Reading a Thioredoxin-Like Surface: One Antibody Fv, Replacement by Replacement

The target is a thioredoxin family protein from Actinomycetota, and the binder is an antibody Fv made of a VH and a VL chain.

Target sequence: MRIDLLHVADCPNLVVSRDRVVMALGRAGAAATVHEREVTTPEEAERSGMSGSPTILIDGLDPFRGAGPSLTCRLYRSGDTVEGAPPLDALIEAFTR

Starting design, the first current lead: VH: EVQLQESGPGLVKPSETLSLTCTVSGDFNKFDPYNWIRQPPGRALEWMGYIFGKEYTVYSLSLRSRITISRDTSKNQYSLRLSSVTAADTAMYYCALLVYGKRIKYYWGQGTTVTVSS VL: DIVLTQSPSSLSASVGDRVTITCRASESISDAFNDLLHWFQQKPGKAPKLLIYLADLLQSGVPSRFSGSGSGTDFTLTISSLQPEDFATYYCQQEYSGTFTFGQGTKLEIK

Predicted complex (target, then binder):
Amino acid sequence: MRIDLLHVADCPNLVVSRDRVVMALGRAGAAATVHEREVTTPEEAERSGMSGSPTILIDGLDPFRGAGPSLTCRLYRSGDTVEGAPPLDALIEAFTR
Amino acid sequence: EVQLQESGPGLVKPSETLSLTCTVSGDFNKFDPYNWIRQPPGRALEWMGYIFGKEYTVYSLSLRSRITISRDTSKNQYSLRLSSVTAADTAMYYCALLVYGKRIKYYWGQGTTVTVSS
Amino acid sequence: DIVLTQSPSSLSASVGDRVTITCRASESISDAFNDLLHWFQQKPGKAPKLLIYLADLLQSGVPSRFSGSGSGTDFTLTISSLQPEDFATYYCQQEYSGTFTFGQGTKLEIK
Repeated sequence: MRIDLLHVADCPNLVVSRDRVVMALGRAGAAATVHEREVTTPEEAERSGMSGSPTILIDGLDPFRGAGPSLTCRLYRSGDTVEGAPPLDALIEAFTR
Repeated sequence: EVQLQESGPGLVKPSETLSLTCTVSGDFNKFDPYNWIRQPPGRALEWMGYIFGKEYTVYSLSLRSRITISRDTSKNQYSLRLSSVTAADTAMYYCALLVYGKRIKYYWGQGTTVTVSS
Repeated sequence: DIVLTQSPSSLSASVGDRVTITCRASESISDAFNDLLHWFQQKPGKAPKLLIYLADLLQSGVPSRFSGSGSGTDFTLTISSLQPEDFATYYCQQEYSGTFTFGQGTKLEIK
């Protein structure tokens, strides 16, 4: 399977997200190629399917059903708190399907 | 803590360019959206646009042909230029910063009134 | 662009009343993790103040009589027992698709 990690330049959540993708693939026992891709314009966000930075695509599809194209930070709410990177448990679940 | 202050002329002639500056002080992150929001007298808030990071700008559709938001990182400032103004552009203008974190926060300037009149 | 329509546009109420204000989006503004809708309070001559973010999370320092609910296209701000300081104009704002548009506002006046 193909995984795209979409992000803006110098995204502060990129390193955490990359590390979680790698860890989640290991936990799921999934074979994948991971591609990081920088998105720089609103038009590019629309074409790529980036719904805020970072966005994860599995074979071109957003497993978390992103809200819509955006260059701003993507929010990953858990209870009363918000993160800027996909939760590890959510990634493991998405890669196991 | 973040503080924002708008500055610029309070009176602009029709057909000229409205130009405002927001000075940002305190602890802030370049990757938060730096907004301009306006409010005509007695009317609703209108989001105008933002700058995110160094050069990423997004503008409201209604203003896209006339608006420019830019950033001067050496002065911790960002600016609004709105060309070809009319009386309809008379409003209170706010700069506002949306800060992402465990909780979302909004920081607002006090606002500055701009009147478009001959 | 996403249009937010608030109801009512204005209302009069008395101290102690329960007040409900609605915001309807022209299309869903929710994703798998978030309801991307915020509520602001604005008093005359003042900048807006964030009350509730992501539909139902109360901002620090905001009294617990304020609450939010909703998902998708339909959202509600509730004031459980109106206080004198709550007479203001209330705005919803969406954060969907990288734009930050506001509803038209709801003016809450003393009866």

Nothing here was measured at the bench: every structure and every effect on binding is computed, and whether any of these designs really binds is unknown. Residues are counted straight along each chain.

1. The first mutant carried VH p.Tyr56Ser + VL p.Asn34Trp, one replacement in CDR-H2 and one in CDR-L1. It came out behind the starting design in the prediction. Tyr56 had rested against target Thr40 and Leu71; Ser56 kept only a faint contact with Thr40. Trp34 touched more of the target than Asn34 had, from Leu75 to Val82, but the side-chain hydrogen bonds to the backbone of Leu75 and Arg77 gave way to one at Tyr76. Nearby, VL Asp56 lost its salt bridge with target Arg77. The two replacements came together, so the blame can't be divided.

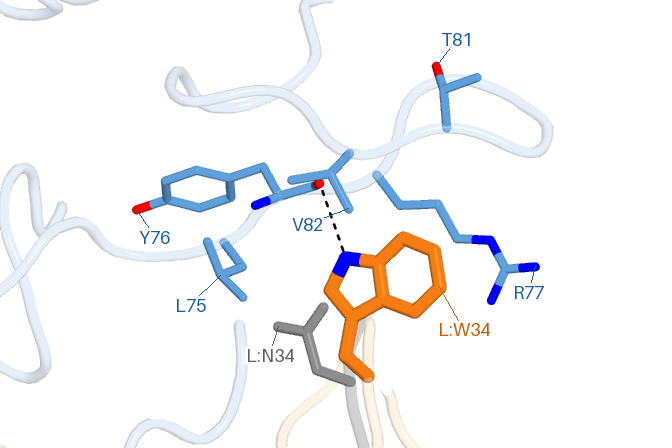
Close-up of VL p.Asn34Trp, with the old side chain in gray, the new one in orange and target residues Leu75, Tyr76, Arg77, Thr81 and Val82 in blue. Throughout, dashed lines are the polar contacts of just the one model drawn; the text goes by what most predictions agree on, which may be fewer bonds.

2. Next came VH p.Tyr100Phe, in CDR-H3, which removes a single hydroxyl group. Predicted affinity fell. Tyr100 had sat against target Cys73 and Leu75, whereas Phe100 kept only a marginal contact with Leu75. VH Phe52 also let go of Cys73, while VL Phe33 picked up target Arg77. A likely reading is that this spot has some use for a polar group, though Tyr100 made no hydrogen bond to the target in the model.

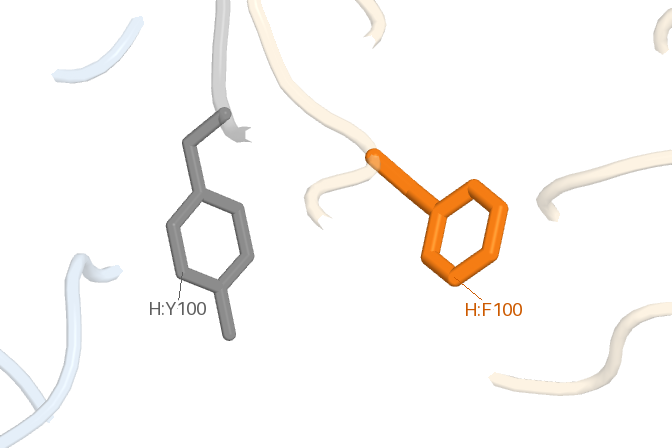
Close-up of VH p.Tyr100Phe, with the old binder laid onto the new pose; no target residue is close enough to be drawn.

3. In CDR-H1, the replacement was VH p.Phe31Tyr, the reverse change: a hydroxyl added to an aromatic ring. This mutant was a poorer predicted binder than the current lead, still the starting design. Yet Tyr31 kept Phe31's contacts with target Asp10 and Pro12, and its side chain gained a hydrogen bond to the backbone of Asp10. The one recorded loss was between VH Phe52 and target Cys73. The contacts at position 31 don't explain the result.

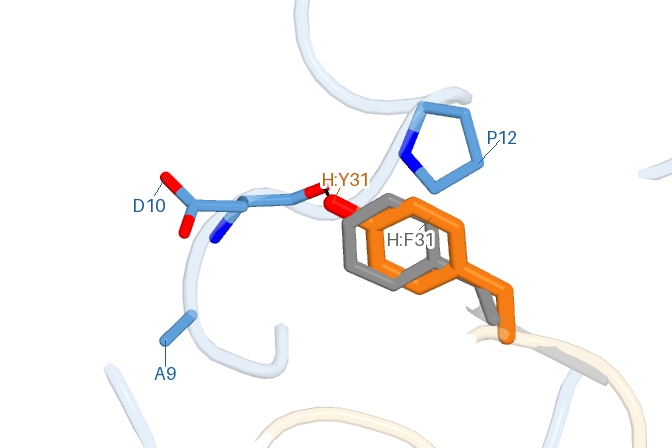
Close-up of VH p.Phe31Tyr, with target residues Ala9, Asp10 and Pro12.

4. VL p.Phe33Met exchanged an aromatic side chain in CDR-L1 for a flexible, unbranched one. The mutant came out far behind in the prediction. Phe33 had been lodged among target Phe64, Tyr76, Pro87 and Ala90; Met33 held the first three and lost Ala90. VL Leu54 gained a contact with Val82, which evidently didn't compensate. The probable reason is that this largely hydrophobic, partly aromatic site favors a ring.

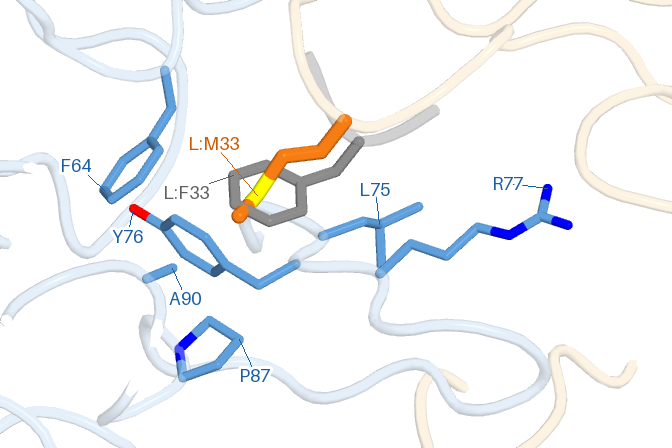
Close-up of VL p.Phe33Met, with target residues Phe64, Leu75, Tyr76, Arg77, Pro87 and Ala90.

5. With VL p.Asp56Glu, in CDR-L2, the negative charge stayed and the side chain grew by one carbon. Predicted affinity fell again. Asp56 had formed a salt bridge with target Arg77; Glu56 formed it too and lay against the arginine as well. The backbone of VL Ser30 even gained a hydrogen bond to target Arg65. On contacts alone this mutant should have held its ground, so the cause remains open.

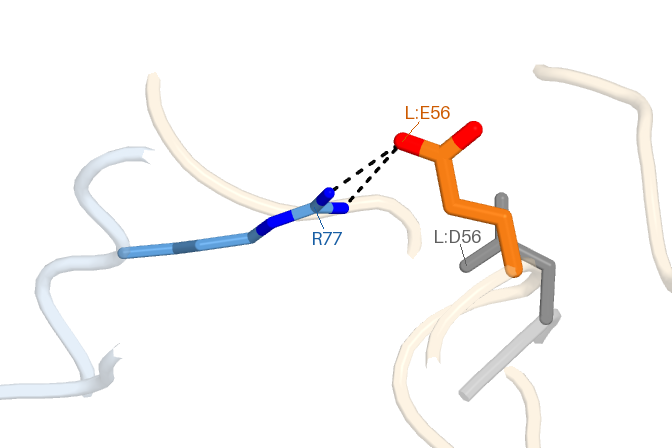
Close-up of VL p.Asp56Glu, with target residue Arg77.

6. The following mutant combined VH p.Asn29Ser + p.Tyr100Arg, in CDR-H1 and CDR-H3. It came out ahead in the prediction and became the current lead. Position 29 had no steady contact with the target before or after. At position 100, Tyr had touched Cys73 and Leu75; the Arg side chain hydrogen-bonded to Thr72 and to the backbone of Cys73, and stayed against Leu75. There was a price: VH Lys102 lost its backbone-to-backbone hydrogen bond with target Val82, and VH Phe52 lost Cys73. The new polar contacts at Arg100 may account for the gain, but this pair alone can't prove it.

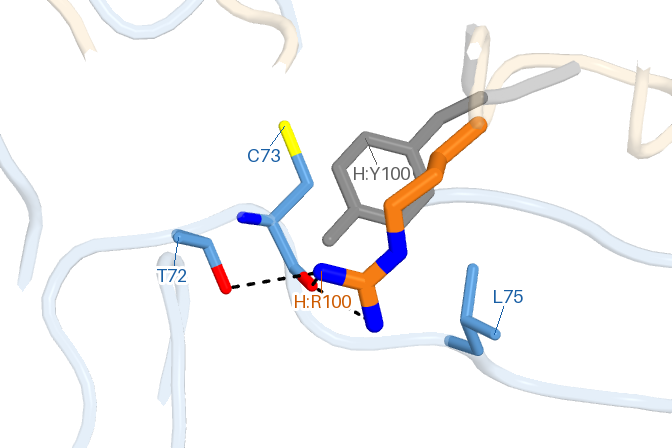
Close-up of VH p.Tyr100Arg, with target residues Thr72, Cys73 and Leu75.

7. On that new lead, position 31 in CDR-H1 changed again, now as VH p.Phe31Asn. The mutant was a poorer predicted binder. Asn31 made a side-chain hydrogen bond to the backbone of target Asp10 and stayed against Pro12, but it no longer lay along Asp10 as Phe31 had. VL Asp31 also lost its contact with target Ala67. As with Tyr31, a hydrogen bond to Asp10 didn't bring a better prediction; here the loss of a large hydrophobic side chain probably mattered too.

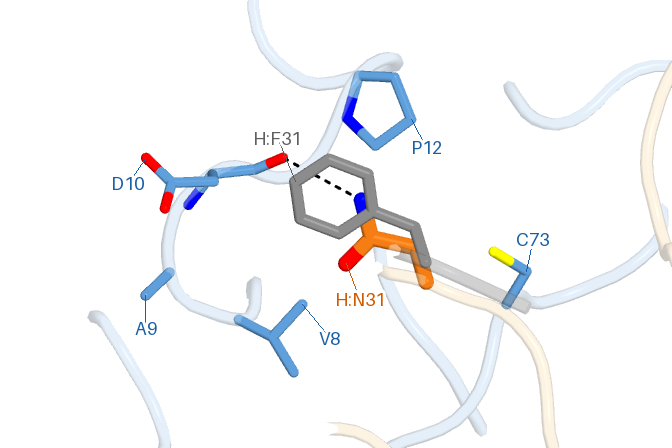
Close-up of VH p.Phe31Asn, with target residues Val8, Ala9, Asp10, Pro12 and Cys73.

8. VH p.Lys102Trp put a bulky aromatic in CDR-H3 where a charged, flexible side chain had been. Predicted affinity fell a long way. Lys102 had been only grazing target Val82 in the current lead, and Trp102 did little more, grazing Cys73 and Val82. VH Ile104 gained Leu75, while VL Asn34 lost its hydrogen bond to the backbone of Arg77. So large a drop isn't accounted for by such small changes, though the bulk of Trp may have been hard to accommodate.

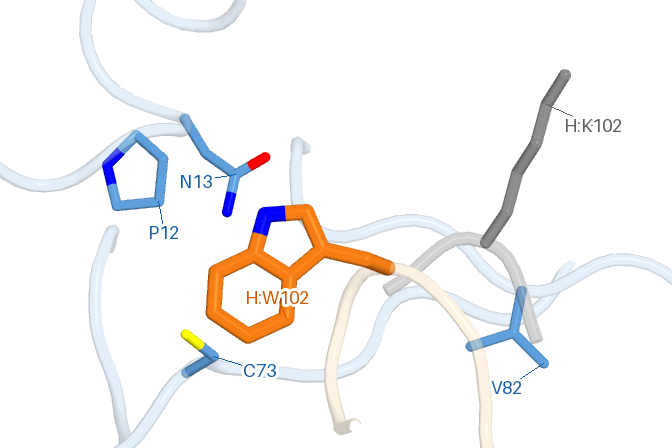
Close-up of VH p.Lys102Trp, with target residues Pro12, Asn13, Cys73 and Val82.

9. VH p.Arg100Phe returned to position 100 in CDR-H3, this time by itself. The mutant fell far behind the current lead in the prediction. Arg100's hydrogen bonds to target Thr72 and to the backbone of Cys73 both vanished, leaving Phe100 with a marginal contact at Leu75. Phe has no polar group to replace those bonds, which is the likely reason. It had also done worse than Tyr here, in the starting design.

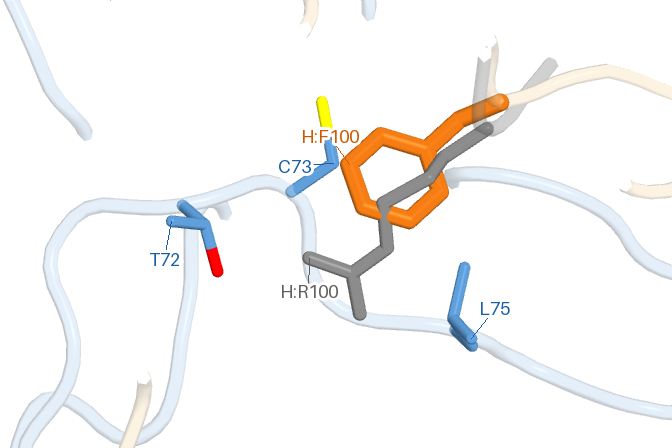
Close-up of VH p.Arg100Phe, with target residues Thr72, Cys73 and Leu75.

10. VL p.Ala32Ser added one hydroxyl in CDR-L1. The result was a better predicted binder, and so a new current lead. Ala32 already touched target Phe64 and Arg65 and shared a backbone-to-backbone hydrogen bond with Arg65. Ser32 kept all of that and added a hydrogen bond from its side chain to the backbone of Arg65. VL Asp31 lost Ala67 along the way. The extra bond, which Ala can't make, probably explains the gain.

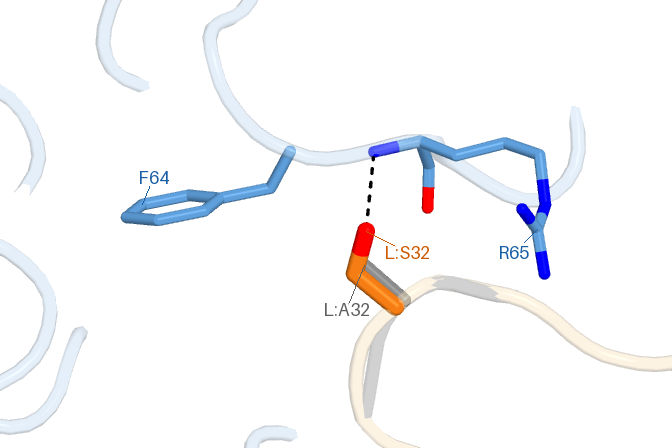
Close-up of VL p.Ala32Ser, with target residues Phe64 and Arg65.

11. Then came VH p.Tyr50Phe + VL p.Leu57Asn, both in second CDR loops. The pair came out behind in the prediction. Phe50 kept Tyr50's contact with target Thr72. Leu57 had covered Arg77 and Asp80, but Asn57 only brushed Arg77. Around it, VL Asn34 lost Leu75 and its bond to the backbone of Arg77, gaining one to Arg77's side chain, and the backbone of VL Leu54 lost its own bond to Arg77. The visible losses lie on the VL side, yet the pair doesn't separate the two effects.

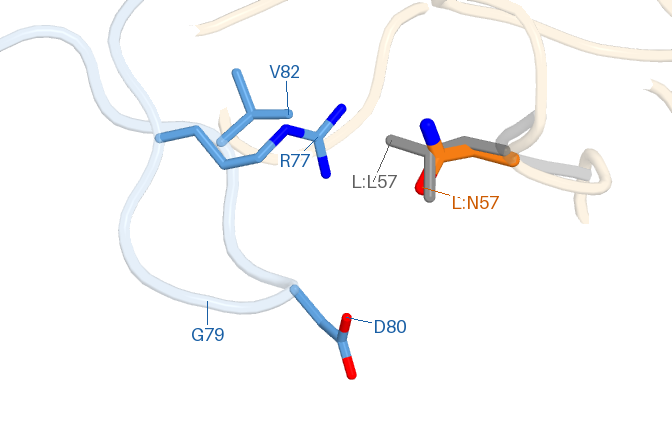
Close-up of VL p.Leu57Asn, with target residues Arg77, Gly79, Asp80 and Val82.

12. VL p.Ser32Ile placed a branched hydrophobic side chain at position 32 of CDR-L1. Predicted affinity dropped steeply. Ile32 still touched target Phe64, but every contact with Arg65 was gone, including both hydrogen bonds. VL Asp31 lost Gly66, and VL Asn34 lost its bond to the backbone of Arg77. Ile is larger than Ser and can't form a side-chain hydrogen bond, and either property could have disturbed this tight junction.

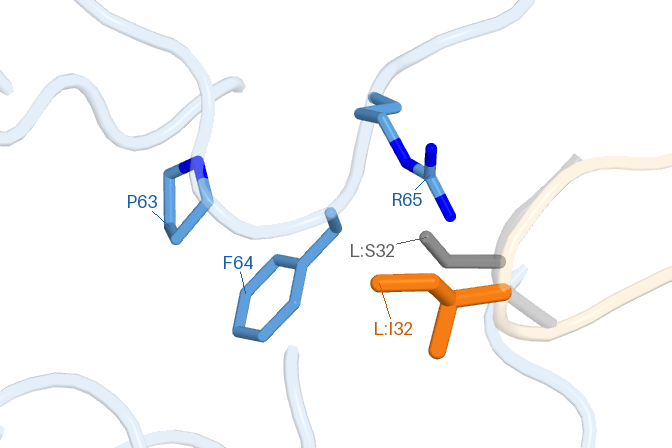
Close-up of VL p.Ser32Ile, with target residues Pro63, Phe64 and Arg65.

13. The next mutant joined VH p.Phe31Lys + VL p.Leu54Tyr, in CDR-H1 and CDR-L2. It was a far poorer predicted binder than the current lead. Lys31 hydrogen-bonded to the backbone of target Ala9 and stayed near Asp10, but lost Pro12. Tyr54 reached Leu75 and Val82 and kept its backbone bond to Arg77, while VL Asn34 lost its contact with Leu75 and its bond to the backbone of Arg77. Either replacement, or both, could be responsible.

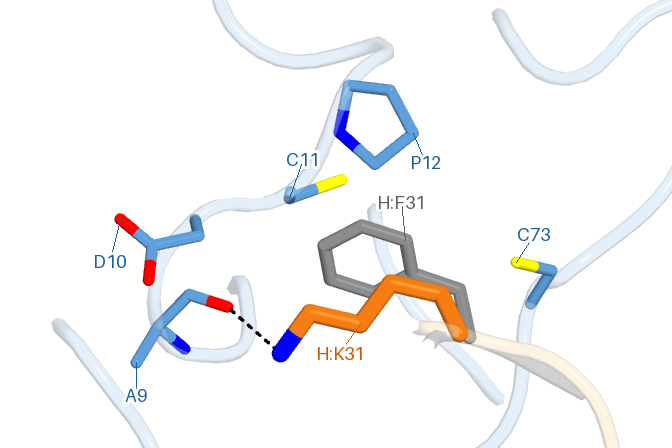
Close-up of VH p.Phe31Lys, with target residues Ala9, Asp10, Cys11, Pro12 and Cys73.

14. VH p.Pro33Leu, in CDR-H1, replaced a rigid residue that had no steady contact with the target. The mutant came out ahead in the prediction and took over as the current lead. Leu33 settled against target Thr72. Its unchanged neighbors did more as well: VH Lys30 formed a salt bridge with target Asp10, and VH Phe31 added Cys11 and Cys73 to its contacts. Freeing the loop from proline's rigidity may have helped these residues reach the target.

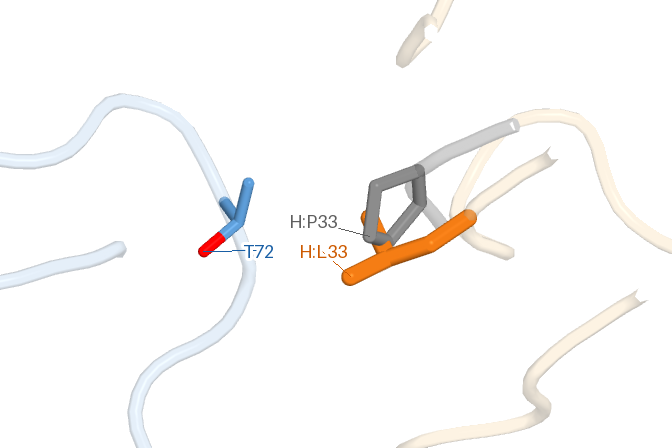
Close-up of VH p.Pro33Leu, with target residue Thr72.

15. Against this lead stood VL p.Leu57Tyr + p.Tyr96Trp, in CDR-L2 and CDR-L3. Predicted affinity fell. Tyr57 looked busy: it kept Arg77 and Asp80, added Val82, and hydrogen-bonded to Arg77 and to the backbone of Thr81. Trp96 still lay against target Ala67, as Tyr96 had. But VL Asn34 lost both Leu75 and its bond to the backbone of Arg77. More contacts at one position didn't mean a better prediction overall, and the pair leaves the culprit unidentified.

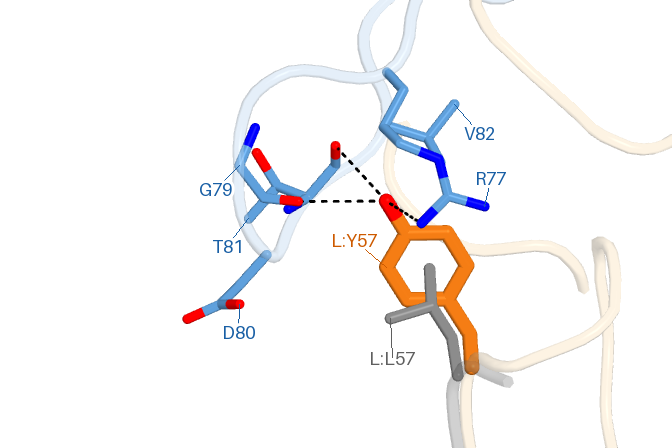
Close-up of VL p.Leu57Tyr, with target residues Arg77, Gly79, Asp80, Thr81 and Val82.

16. VL p.Leu54Phe tested an aromatic ring at position 54 of CDR-L2 without a partner change. It came out behind the current lead. Phe54 kept Val82 and the backbone hydrogen bond to Arg77, and gained target Leu75. VL Asn34 lost its contact with that same leucine. Perhaps the larger ring took space that Asn34 had been using.

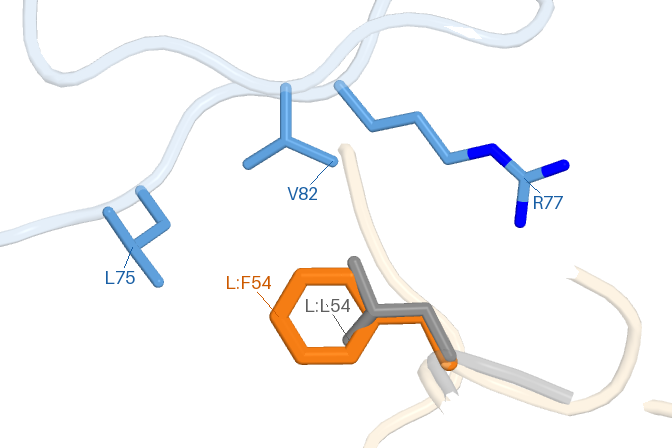
Close-up of VL p.Leu54Phe, with target residues Leu75, Arg77 and Val82.

17. VL p.Ser32Ala reversed the earlier change in CDR-L1, now in the context of the current lead. The mutant was a far poorer predicted binder. Ala32 held on to target Phe64 but lost Arg65 entirely, both hydrogen bonds included. VH Tyr56 lost Thr72 and VL Asp31 lost Gly66, while VL Phe33 gained Arg77. The missing hydroxyl is again the simplest explanation, though the wider shifts probably added to the loss.

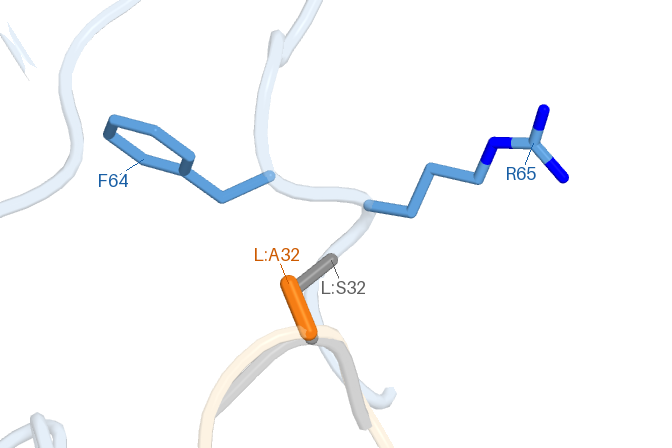
Close-up of VL p.Ser32Ala, with target residues Phe64 and Arg65.

18. VL p.Asn34Gly stripped position 34 of CDR-L1 of its side chain. Predicted affinity fell sharply. Asn34 had rested against target Leu75 and hydrogen-bonded to the backbone of Leu75 and Arg77; Gly34 had no steady contact at all. VL Phe33 gained Arg77, which did not make up for it. With no side chain, Gly can't make those bonds, and that is the probable reason.

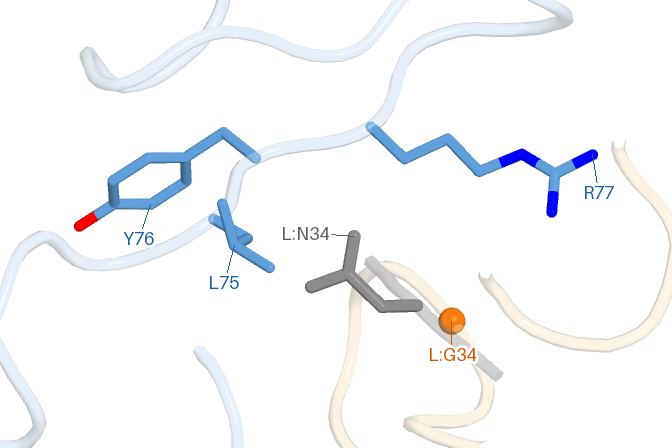
Close-up of VL p.Asn34Gly, with target residues Leu75, Tyr76 and Arg77.

The overall best was therefore the mutant that took the lead with VH p.Pro33Leu. It also carried VH p.Asn29Ser, VH p.Tyr100Arg and VL p.Ala32Ser, and it was predicted to bind far better than the starting design.

Final design: VH: EVQLQESGPGLVKPSETLSLTCTVSGDFSKFDLYNWIRQPPGRALEWMGYIFGKEYTVYSLSLRSRITISRDTSKNQYSLRLSSVTAADTAMYYCALLVRGKRIKYYWGQGTTVTVSS VL: DIVLTQSPSSLSASVGDRVTITCRASESISDSFNDLLHWFQQKPGKAPKLLIYLADLLQSGVPSRFSGSGSGTDFTLTISSLQPEDFATYYCQQEYSGTFTFGQGTKLEIK

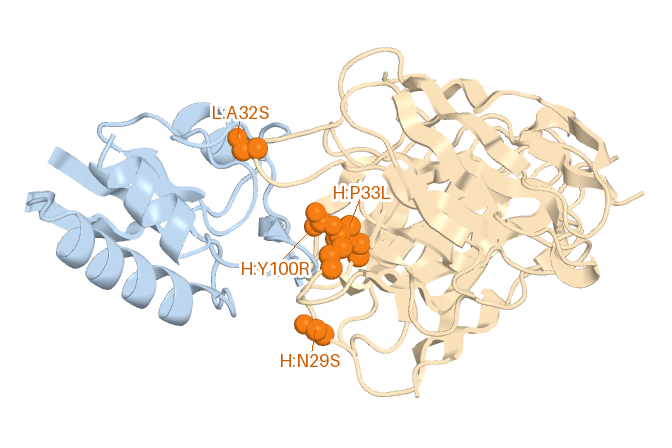
The whole final complex, with the target in pale blue, the binder in pale orange and the side chains that differ from the start as orange spheres.

So what did this target want from a binder, as far as the predictions go? On the VL side, they favored a small hydroxyl side chain at position 32, beside target Arg65; Ala and Ile both did far worse there in later leads. They favored Phe at 33, in the pocket formed by Phe64, Tyr76, Pro87 and Ala90, and Asn at 34, bonded to the backbone of Leu75 and Arg77. Every mutant in which Asn34 was replaced or lost a contact came out behind, so it deserves protection when its neighbors change. Leu was preferred to Phe at 54, and Asp to Glu at 56, opposite Arg77. Leu57 also seemed worth keeping, although its replacements were only seen in pairs.

On the VH side, the predictions favored Phe at 31, near target Asp10 and Pro12; Tyr and Asn both lost ground, and Lys did so in a pair. Leu at 33 beat Pro, and came with a salt bridge between Lys30 and Asp10. At 100, Arg clearly beat Phe beside Thr72 and Cys73; its edge over Tyr is less certain, because it arrived together with p.Asn29Ser. Trp at 102 is best avoided. Tyr at VH 50, VH 56 and VL 96 was only replaced alongside other changes, so its worth is still unsettled.

The broader lesson is to match polar side chains to the target's exposed backbone, keep hydrophobic ones where they already fit, and be wary of added bulk, even when it brings new contacts.